# Side-chain replacements in a minibinder against a Jatrophihabitans PH domain protein

The target is a Pleckstrin Homology (PH) domain-containing protein from Jatrophihabitans sp. GAS493.

Target sequence: MVCALTLFISISISKRRWSRIPTFVPAGGWGAVCVDARSRYAWRGMLLESSGLRLVTAKGMTVGTLSWRDIAETDVGAVTVANTVVSHVGLILTLKTGRTLQFLFPSPTTMMTYPSGLALRAASEIDRRRGAAIPSDFVWPQE

Starting binder sequence: MRVKFFRFVEPDTGLSYYYLSVYKDGKLYVAAFSLPNSASAEEIAEVLRKYMKEFGVSEEKINKVVKIIKEAVEKRPNVNLTIEV

Structure prediction before any mutation:
Amino acid sequence: MVCALTLFISISISKRRWSRIPTFVPAGGWGAVCVDARSRYAWRGMLLESSGLRLVTAKGMTVGTLSWRDIAETDVGAVTVANTVVSHVGLILTLKTGRTLQFLFPSPTTMMTYPSGLALRAASEIDRRRGAAIPSDFVWPQE
Amino acid sequence: MRVKFFRFVEPDTGLSYYYLSVYKDGKLYVAAFSLPNSASAEEIAEVLRKYMKEFGVSEEKINKVVKIIKEAVEKRPNVNLTIEV
Repeated sequence: MVCALTLFISISISKRRWSRIPTFVPAGGWGAVCVDARSRYAWRGMLLESSGLRLVTAKGMTVGTLSWRDIAETDVGAVTVANTVVSHVGLILTLKTGRTLQFLFPSPTTMMTYPSGLALRAASEIDRRRGAAIPSDFVWPQE
Repeated sequence: MRVKFFRFVEPDTGLSYYYLSVYKDGKLYVAAFSLPNSASAEEIAEVLRKYMKEFGVSEEKINKVVKIIKEAVEKRPNVNLTIEV
């Protein structure tokens, strides 16, 4: 009972802290809470805008931006949380500089799991904004 | 032409997730889908053929790519491939 209550409280605090991220998404945009796997504690809001992606704090303050032109390649694959042996399906961005950025996408329900569908959705939304063609009967794989 | 294919089997949901990326003639085409974990290599291949046909990939190139992907998914549950055709 105590462990279950502690977990419930922790999930509720995280959900409240990050609940504003959808309100920062521009019209026609997409966004999600993500974790920068190489920084291990860097929780961010990822906002996909017309000009690029923007990484924000829980309160919506910008901590980083990328234009769509800065991204050479979008991949989905195994992403390891820094200083752990645990890997999840995540987003891998290769920049034109050769640098890679890696992100995991916590479930909005649990905030402690990383459903593969969110990573695939993020990759698809990024590629679409980078000019990719999408199938006419396309249905997003997450839920 | 460059094809990227990603498959991840997720036991907890009973679903496997797929990402297909085709770069041809200076343009990128992408599809994502899910199938039950019980889906056969032939069922996976059928969906891939449908999307690559919609992307305008020739039947010859579709056959080459699908053969490689079928062999990979028959060998291991999680697949991450790049194929140059």

All structures and outcomes here are computed, so every statement about binding is a prediction and not a measurement.

## The binder's first two strands

In round 1, F6V is predicted to be harmless, with no clear gain, and the starting design remains the running best. Phe6, on the binder's first strand, lies against Val76, Gly77 and Val89 on the target's strands. The smaller valine only grazes Val76. Binder Asn80 gains a hydrogen bond to the Val76 backbone, which may offset the lost packing, while binder Tyr17 leaves target Ser116.

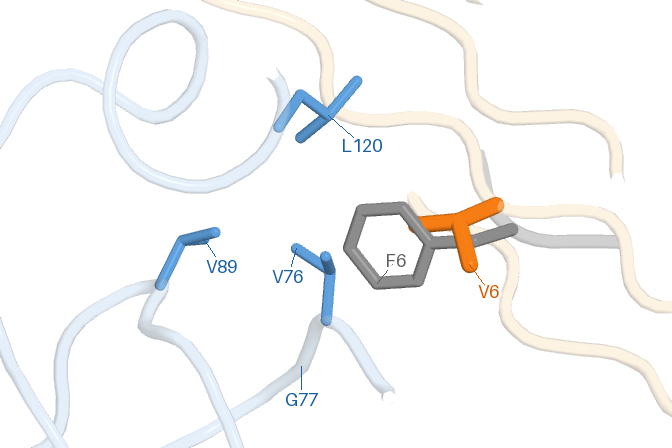
F6V near target Val76, Gly77, Val89 and Leu120, with the old side chain in gray, the new one in orange and target residues in blue. Only one of the repeated predictions is pictured each time, with dashes for its possible hydrogen bonds; the discussion ignores those that don't recur across predictions.

Round 2 tests Y19F, which is expected to hurt and is not kept. Tyr19, on the binder's second strand, rests on Ala123 of the target helix and hydrogen bonds to Asp127. The variant has no reliable pose, so its contacts cannot be read. Because phenylalanine lacks only the hydroxyl, the bond to Asp127 is the likely loss.

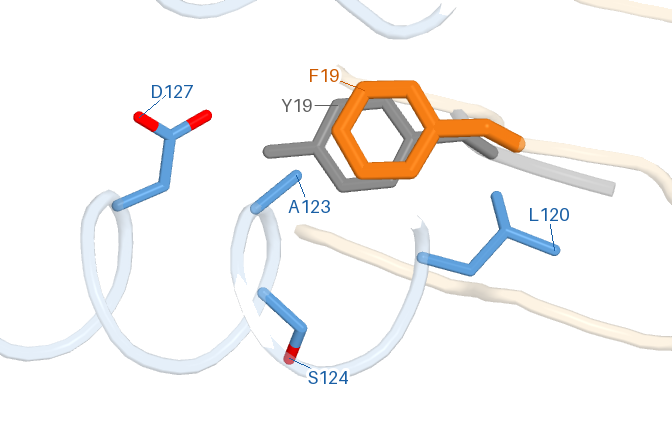
Y19F with target Leu120, Ala123, Ser124 and Asp127.

F6L, in round 3, is computed to be neutral and leaves the running best unchanged. Leucine keeps Val76 but gives up Gly77 and Val89. Binder Phe8 picks up target Val76 and Ser116, and binder Tyr17 trades its Ser116 contact for a hydrogen bond to the Gln142 backbone, while Tyr19 loses Ala123. Neighboring side chains appear able to compensate for a smaller residue at position 6.

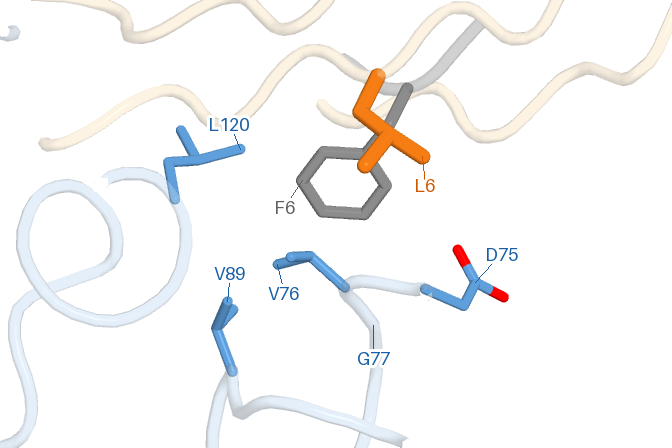
F6L with target Val76, Gly77, Val89 and Leu120.

## The target's proline loop and the binder's outer positions

Round 4 combines F33V and F55H, and the pair is predicted to be harmful. Phe33, on the binder's third strand, has no stable target contact, whereas Phe55, on its helix, sits against Pro135 in a target loop. No dependable pose emerges, and both replacements are dropped. A more polar histidine may suit the proline less well, or losing Phe33 may disturb the binder's fold; the two effects cannot be separated.

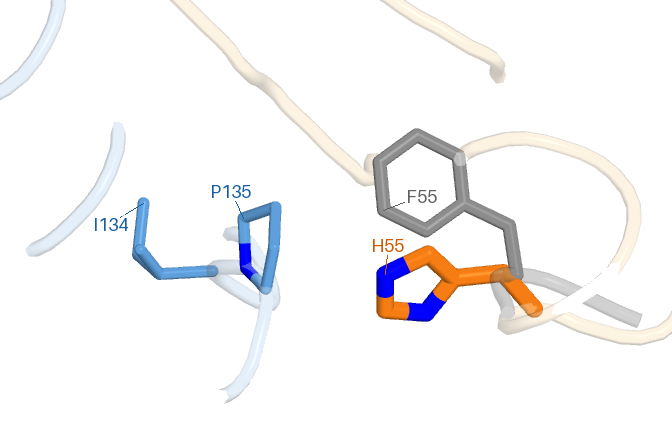
F55H, laid onto the earlier design's pose, with target Ile134 and Pro135.

In round 5, N80T is predicted to be harmless but is not carried forward. Asn80, on the binder's fourth strand, only brushes target Val76, and threonine makes no lasting contact. Exchanging small polar residues at this margin seems to matter little.

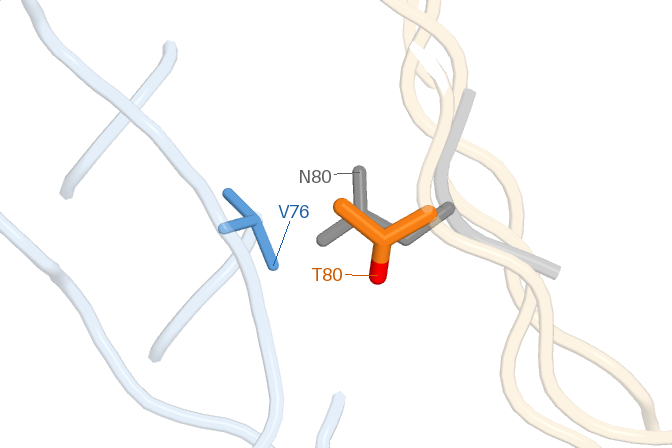
N80T beside target Val76.

Y51M is computed to be unfavorable in round 6 and is discarded. Tyr51 joins Phe55 in covering target Pro135 from the binder's helix, and the methionine variant cannot be placed with confidence. Aromatic faces stack well against proline rings, so a flexible chain is plausibly a poor substitute.

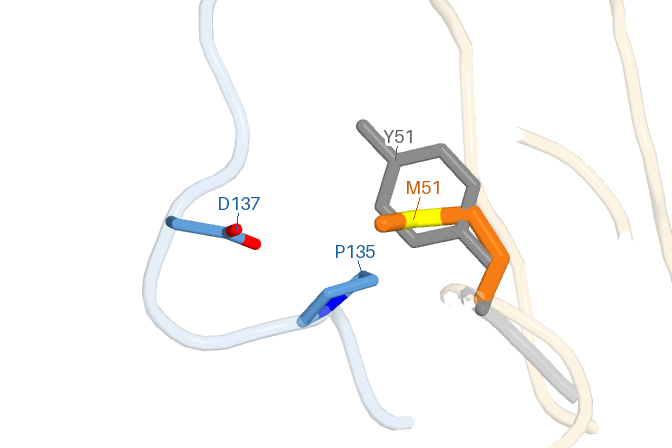
Y51M with target Pro135 and Asp137.

Round 7 pairs Y19N with Y51Q, a combination expected to hurt, and the starting design stays in place. The old tyrosines contact target Ala123 and Asp127, and Pro135, respectively; the variant has no trustworthy pose. Asparagine may be too short to reach Asp127, and glutamine offers the proline no ring, but neither replacement can be blamed alone.

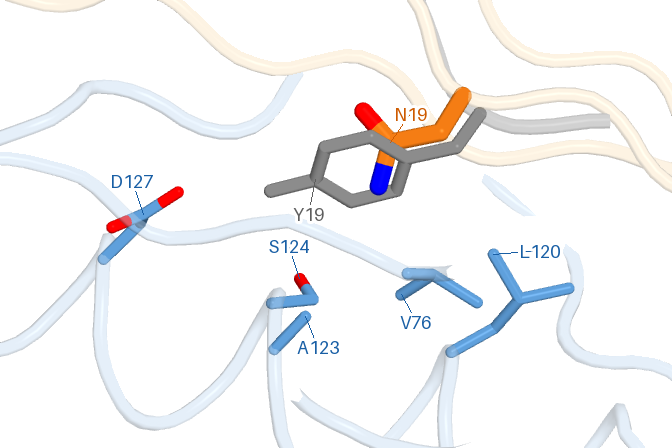
Y19N with target Val76, Leu120, Ala123, Ser124 and Asp127.

## Around the target helix and its flanks

In round 8, F8N is predicted to be helpful and becomes the running best. Phe8, on the binder's first strand, touches target Val89. Asn8 retains that contact and adds Ser116, near the start of the target helix. Binder Tyr17 loses Ser116, while Tyr19 gains Ser124. A small amide may suit this partly polar edge better than a bulky ring.

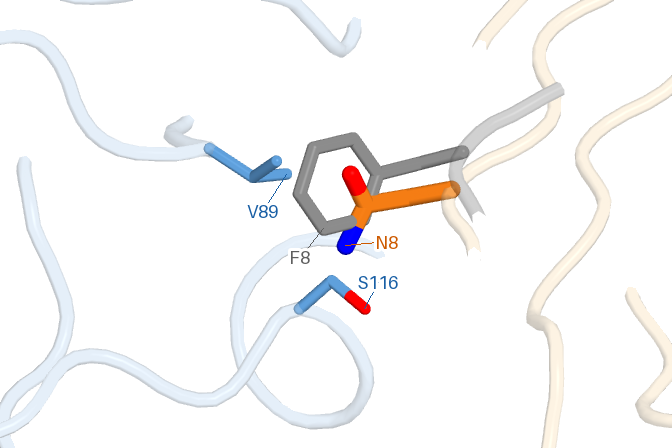
F8N with target Val89 and Ser116.

E54R and N80L together, in round 9, are computed to be strongly unfavorable, and neither is kept. Glu54, on the binder's helix, contacts target Pro135 and hydrogen bonds to the side chain and backbone of Ser136, although it lies near the like-charged Asp137. Asn80 only skims target Val76 and Gly77. Arginine might seem a good match for Asp137, yet the variant yields no reliable pose. The contacts do not show which replacement is responsible.

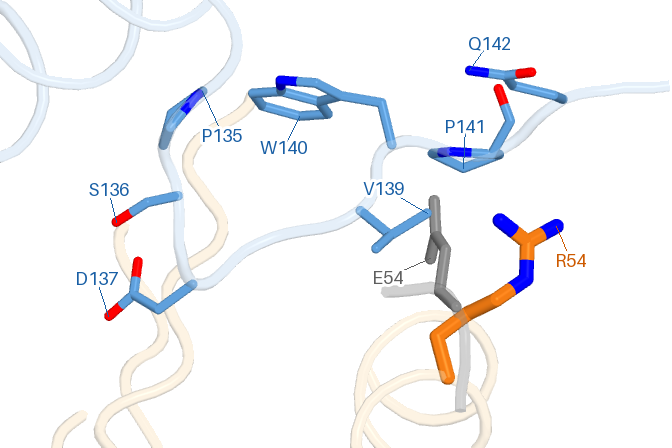
E54R beside the target loop, including Pro135, Ser136 and Asp137.

Round 10 introduces Y19R, which is expected to help and joins F8N in the running best. Tyr19 lies along target Leu120, Ala123 and Ser124 and hydrogen bonds to Asp127. Arginine keeps only the Leu120 packing but forms a salt bridge with Asp127, and binder Val30 loses target Ala132. Taken with the phenylalanine and asparagine variants, this suggests that position 19 needs a hydrogen-bond donor long enough to reach the aspartate.

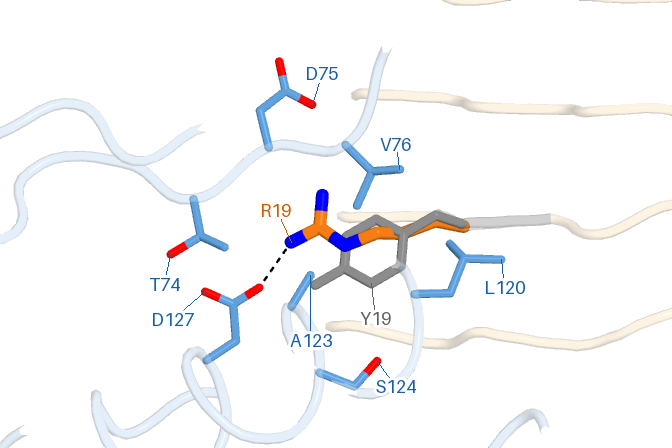
Y19R with target Leu120, Ala123, Ser124 and Asp127.

F6M is predicted to be harmful in round 11 and is set aside. In the running best, Phe6 contacts target Val76, Val89 and Leu120. Methionine loses Val89, and binder Ala32 loses target Pro141. Valine and leucine also gave up Val89 without a penalty, so that loss alone does not explain the result; methionine's flexibility or the altered background may contribute.

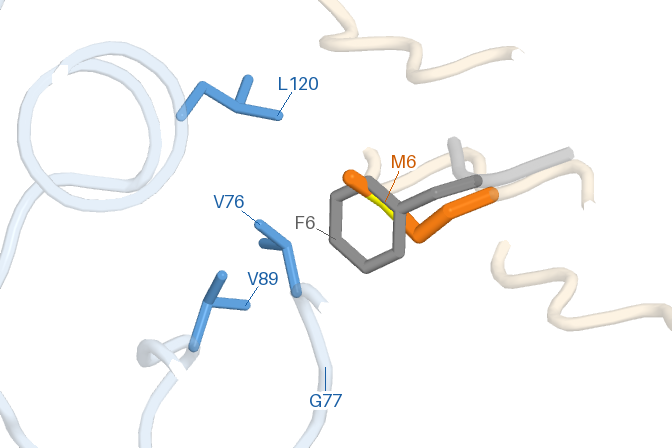
F6M with target Val76, Gly77, Val89 and Leu120.

## The acidic residues and the strand pairing

In round 12, L28K is computed to be favorable and enters the running best. Leu28, on the binder's third strand, lies against target Asp127 and Ala132 and pairs with Ala133 through a backbone hydrogen bond. Lysine preserves all of this, adding salt bridges to Glu73 and Asp127 and a hydrogen bond to the Thr74 backbone. These gains apparently outweigh the nearby positive charge of target Arg130.

The surrounding contacts also rearrange. Binder Arg19 exchanges Leu120 for Val76 and the Thr74 backbone, and target Glu73 gains a hydrogen bond from binder Tyr23 while losing its salt bridge to Lys4.

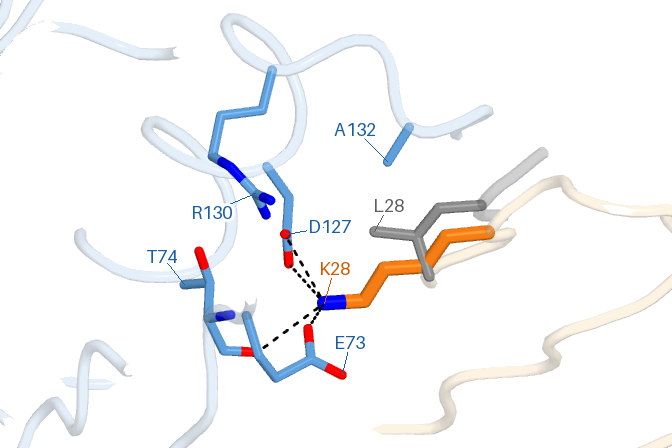
L28K with target Glu73, Thr74, Asp127, Arg130 and Ala132.

Round 13 combines R19Y with E54K; the pair is predicted to be helpful, and both are carried forward. The restored Tyr19 gives up arginine's Asp127 salt bridge and its bond to Thr74. It keeps Val76, packs along Leu120, Ala123 and Ser124, and hydrogen bonds to Asp127 and the backbone of Ala123 and Ser124. Lys54 trades glutamate's Pro135 and Ser136 contacts for a salt bridge with Asp137, and binder Tyr17 gains target Pro141.

With Lys28 already pairing with Asp127, a second positive charge there may be less useful than tyrosine's packing. Turning repulsion into attraction at Asp137 is also plausible as a benefit, but neither replacement is tested alone in this background.

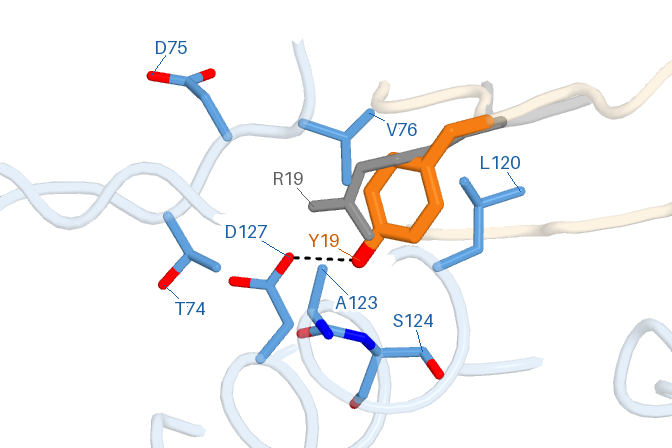
R19Y with target Val76, Leu120, Ala123, Ser124 and Asp127.

V30L, in round 14, is expected to hurt and is not adopted. Val30, on the binder's third strand, touches target Asp127 and forms a backbone hydrogen bond with Ala133. Leucine keeps both and adds Ser124 and Ile134, but binder Tyr19 loses its bond to the Ala123 backbone. The larger side chain may crowd the tyrosine, and valine is also generally better suited to a strand.

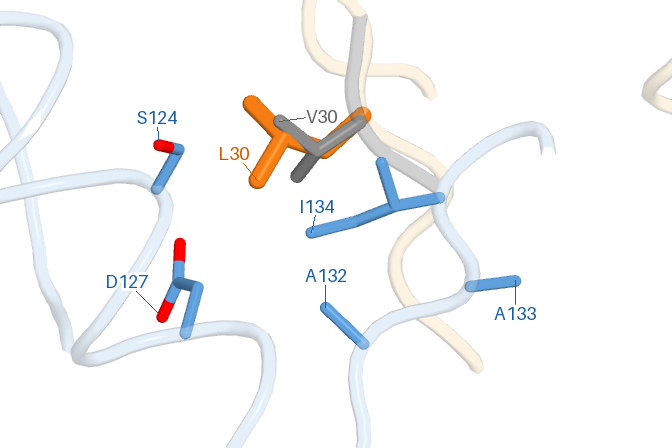
V30L with target Ser124, Asp127, Ala133 and Ile134.

In round 15, K4R is computed to be unfavorable, so lysine stays. In the running best, Lys4 on the binder's first strand bridges to both Glu73 and Asp75 of the target, whereas arginine reaches only Asp75. Binder Tyr17 loses its bond to the Gln142 backbone, and Tyr19 loses both packing and hydrogen bonding to Ala123. The charge is unchanged, which points to side-chain shape as the cause.

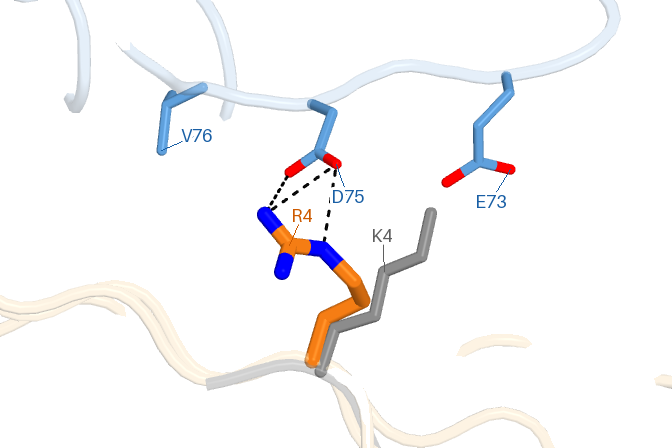
K4R with target Glu73, Asp75 and Val76.

A32Q is predicted to be very harmful in round 16 and is rejected. Ala32, on the binder's third strand, fits against target Phe138 and Pro141. Glutamine keeps Phe138, loses Pro141, contacts Leu120, and hydrogen bonds to Ser124 and the Leu120 backbone. Although binder Lys50 gains a salt bridge with Asp137, Tyr19 loses Leu120 and Ala123. The long polar side chain probably intrudes where the tyrosine meets the helix, at a cost the new bonds do not repay.

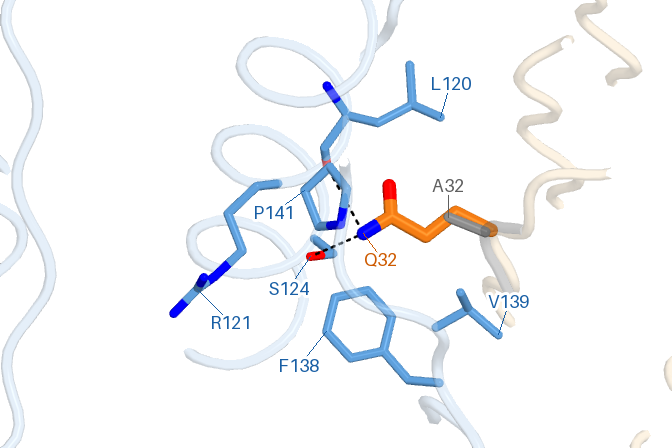
A32Q with target Leu120, Ser124, Phe138 and Pro141.

## The resulting interface

The overall best is the round 13 design, which carries F8N, L28K and E54K, with position 19 back at tyrosine. Its modelled interface is confident, and it is predicted to bind far better than the starting design.

Final binder sequence: MRVKFFRNVEPDTGLSYYYLSVYKDGKKYVAAFSLPNSASAEEIAEVLRKYMKKFGVSEEKINKVVKIIKEAVEKRPNVNLTIEV

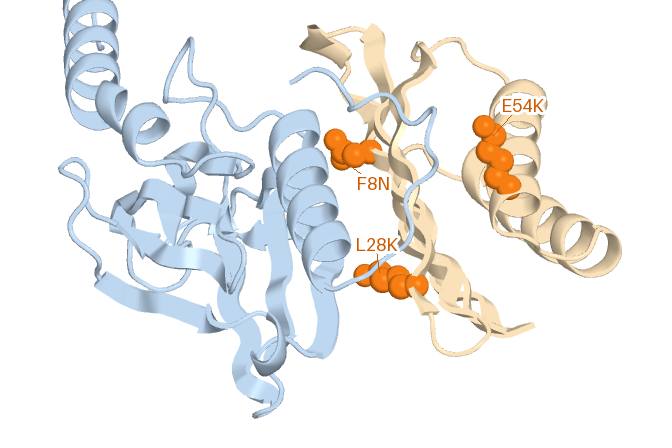
The whole final complex, with the target in pale blue, the binder in pale orange and the side chains that differ from the start as orange spheres.

The predictions favor a binder that meets the target's acidic residues with well-placed lysines: Lys4 at Glu73 and Asp75, Lys28 at Glu73 and Asp127, and, with less direct support, Lys54 at Asp137. Position 19 needs a long donor for Asp127, either arginine or a tyrosine that also lies along the target helix. Binder residues 28 and 30 hold the backbone pairing with target Ala133.

Elsewhere, the models favor aromatic rings over target Pro135, most clearly at binder position 51, and a small polar residue at position 8 beside Ser116. Position 6 covers target Val76 with phenylalanine and, in the starting background, tolerates valine or leucine. They disfavor methionine at 6 or 51, arginine at 4 and a side chain at 19 that cannot bond to Asp127. Extra bulk at 30 and especially at 32 is best avoided, since the added contacts there are predicted to come at the expense of Tyr19's fit against the helix.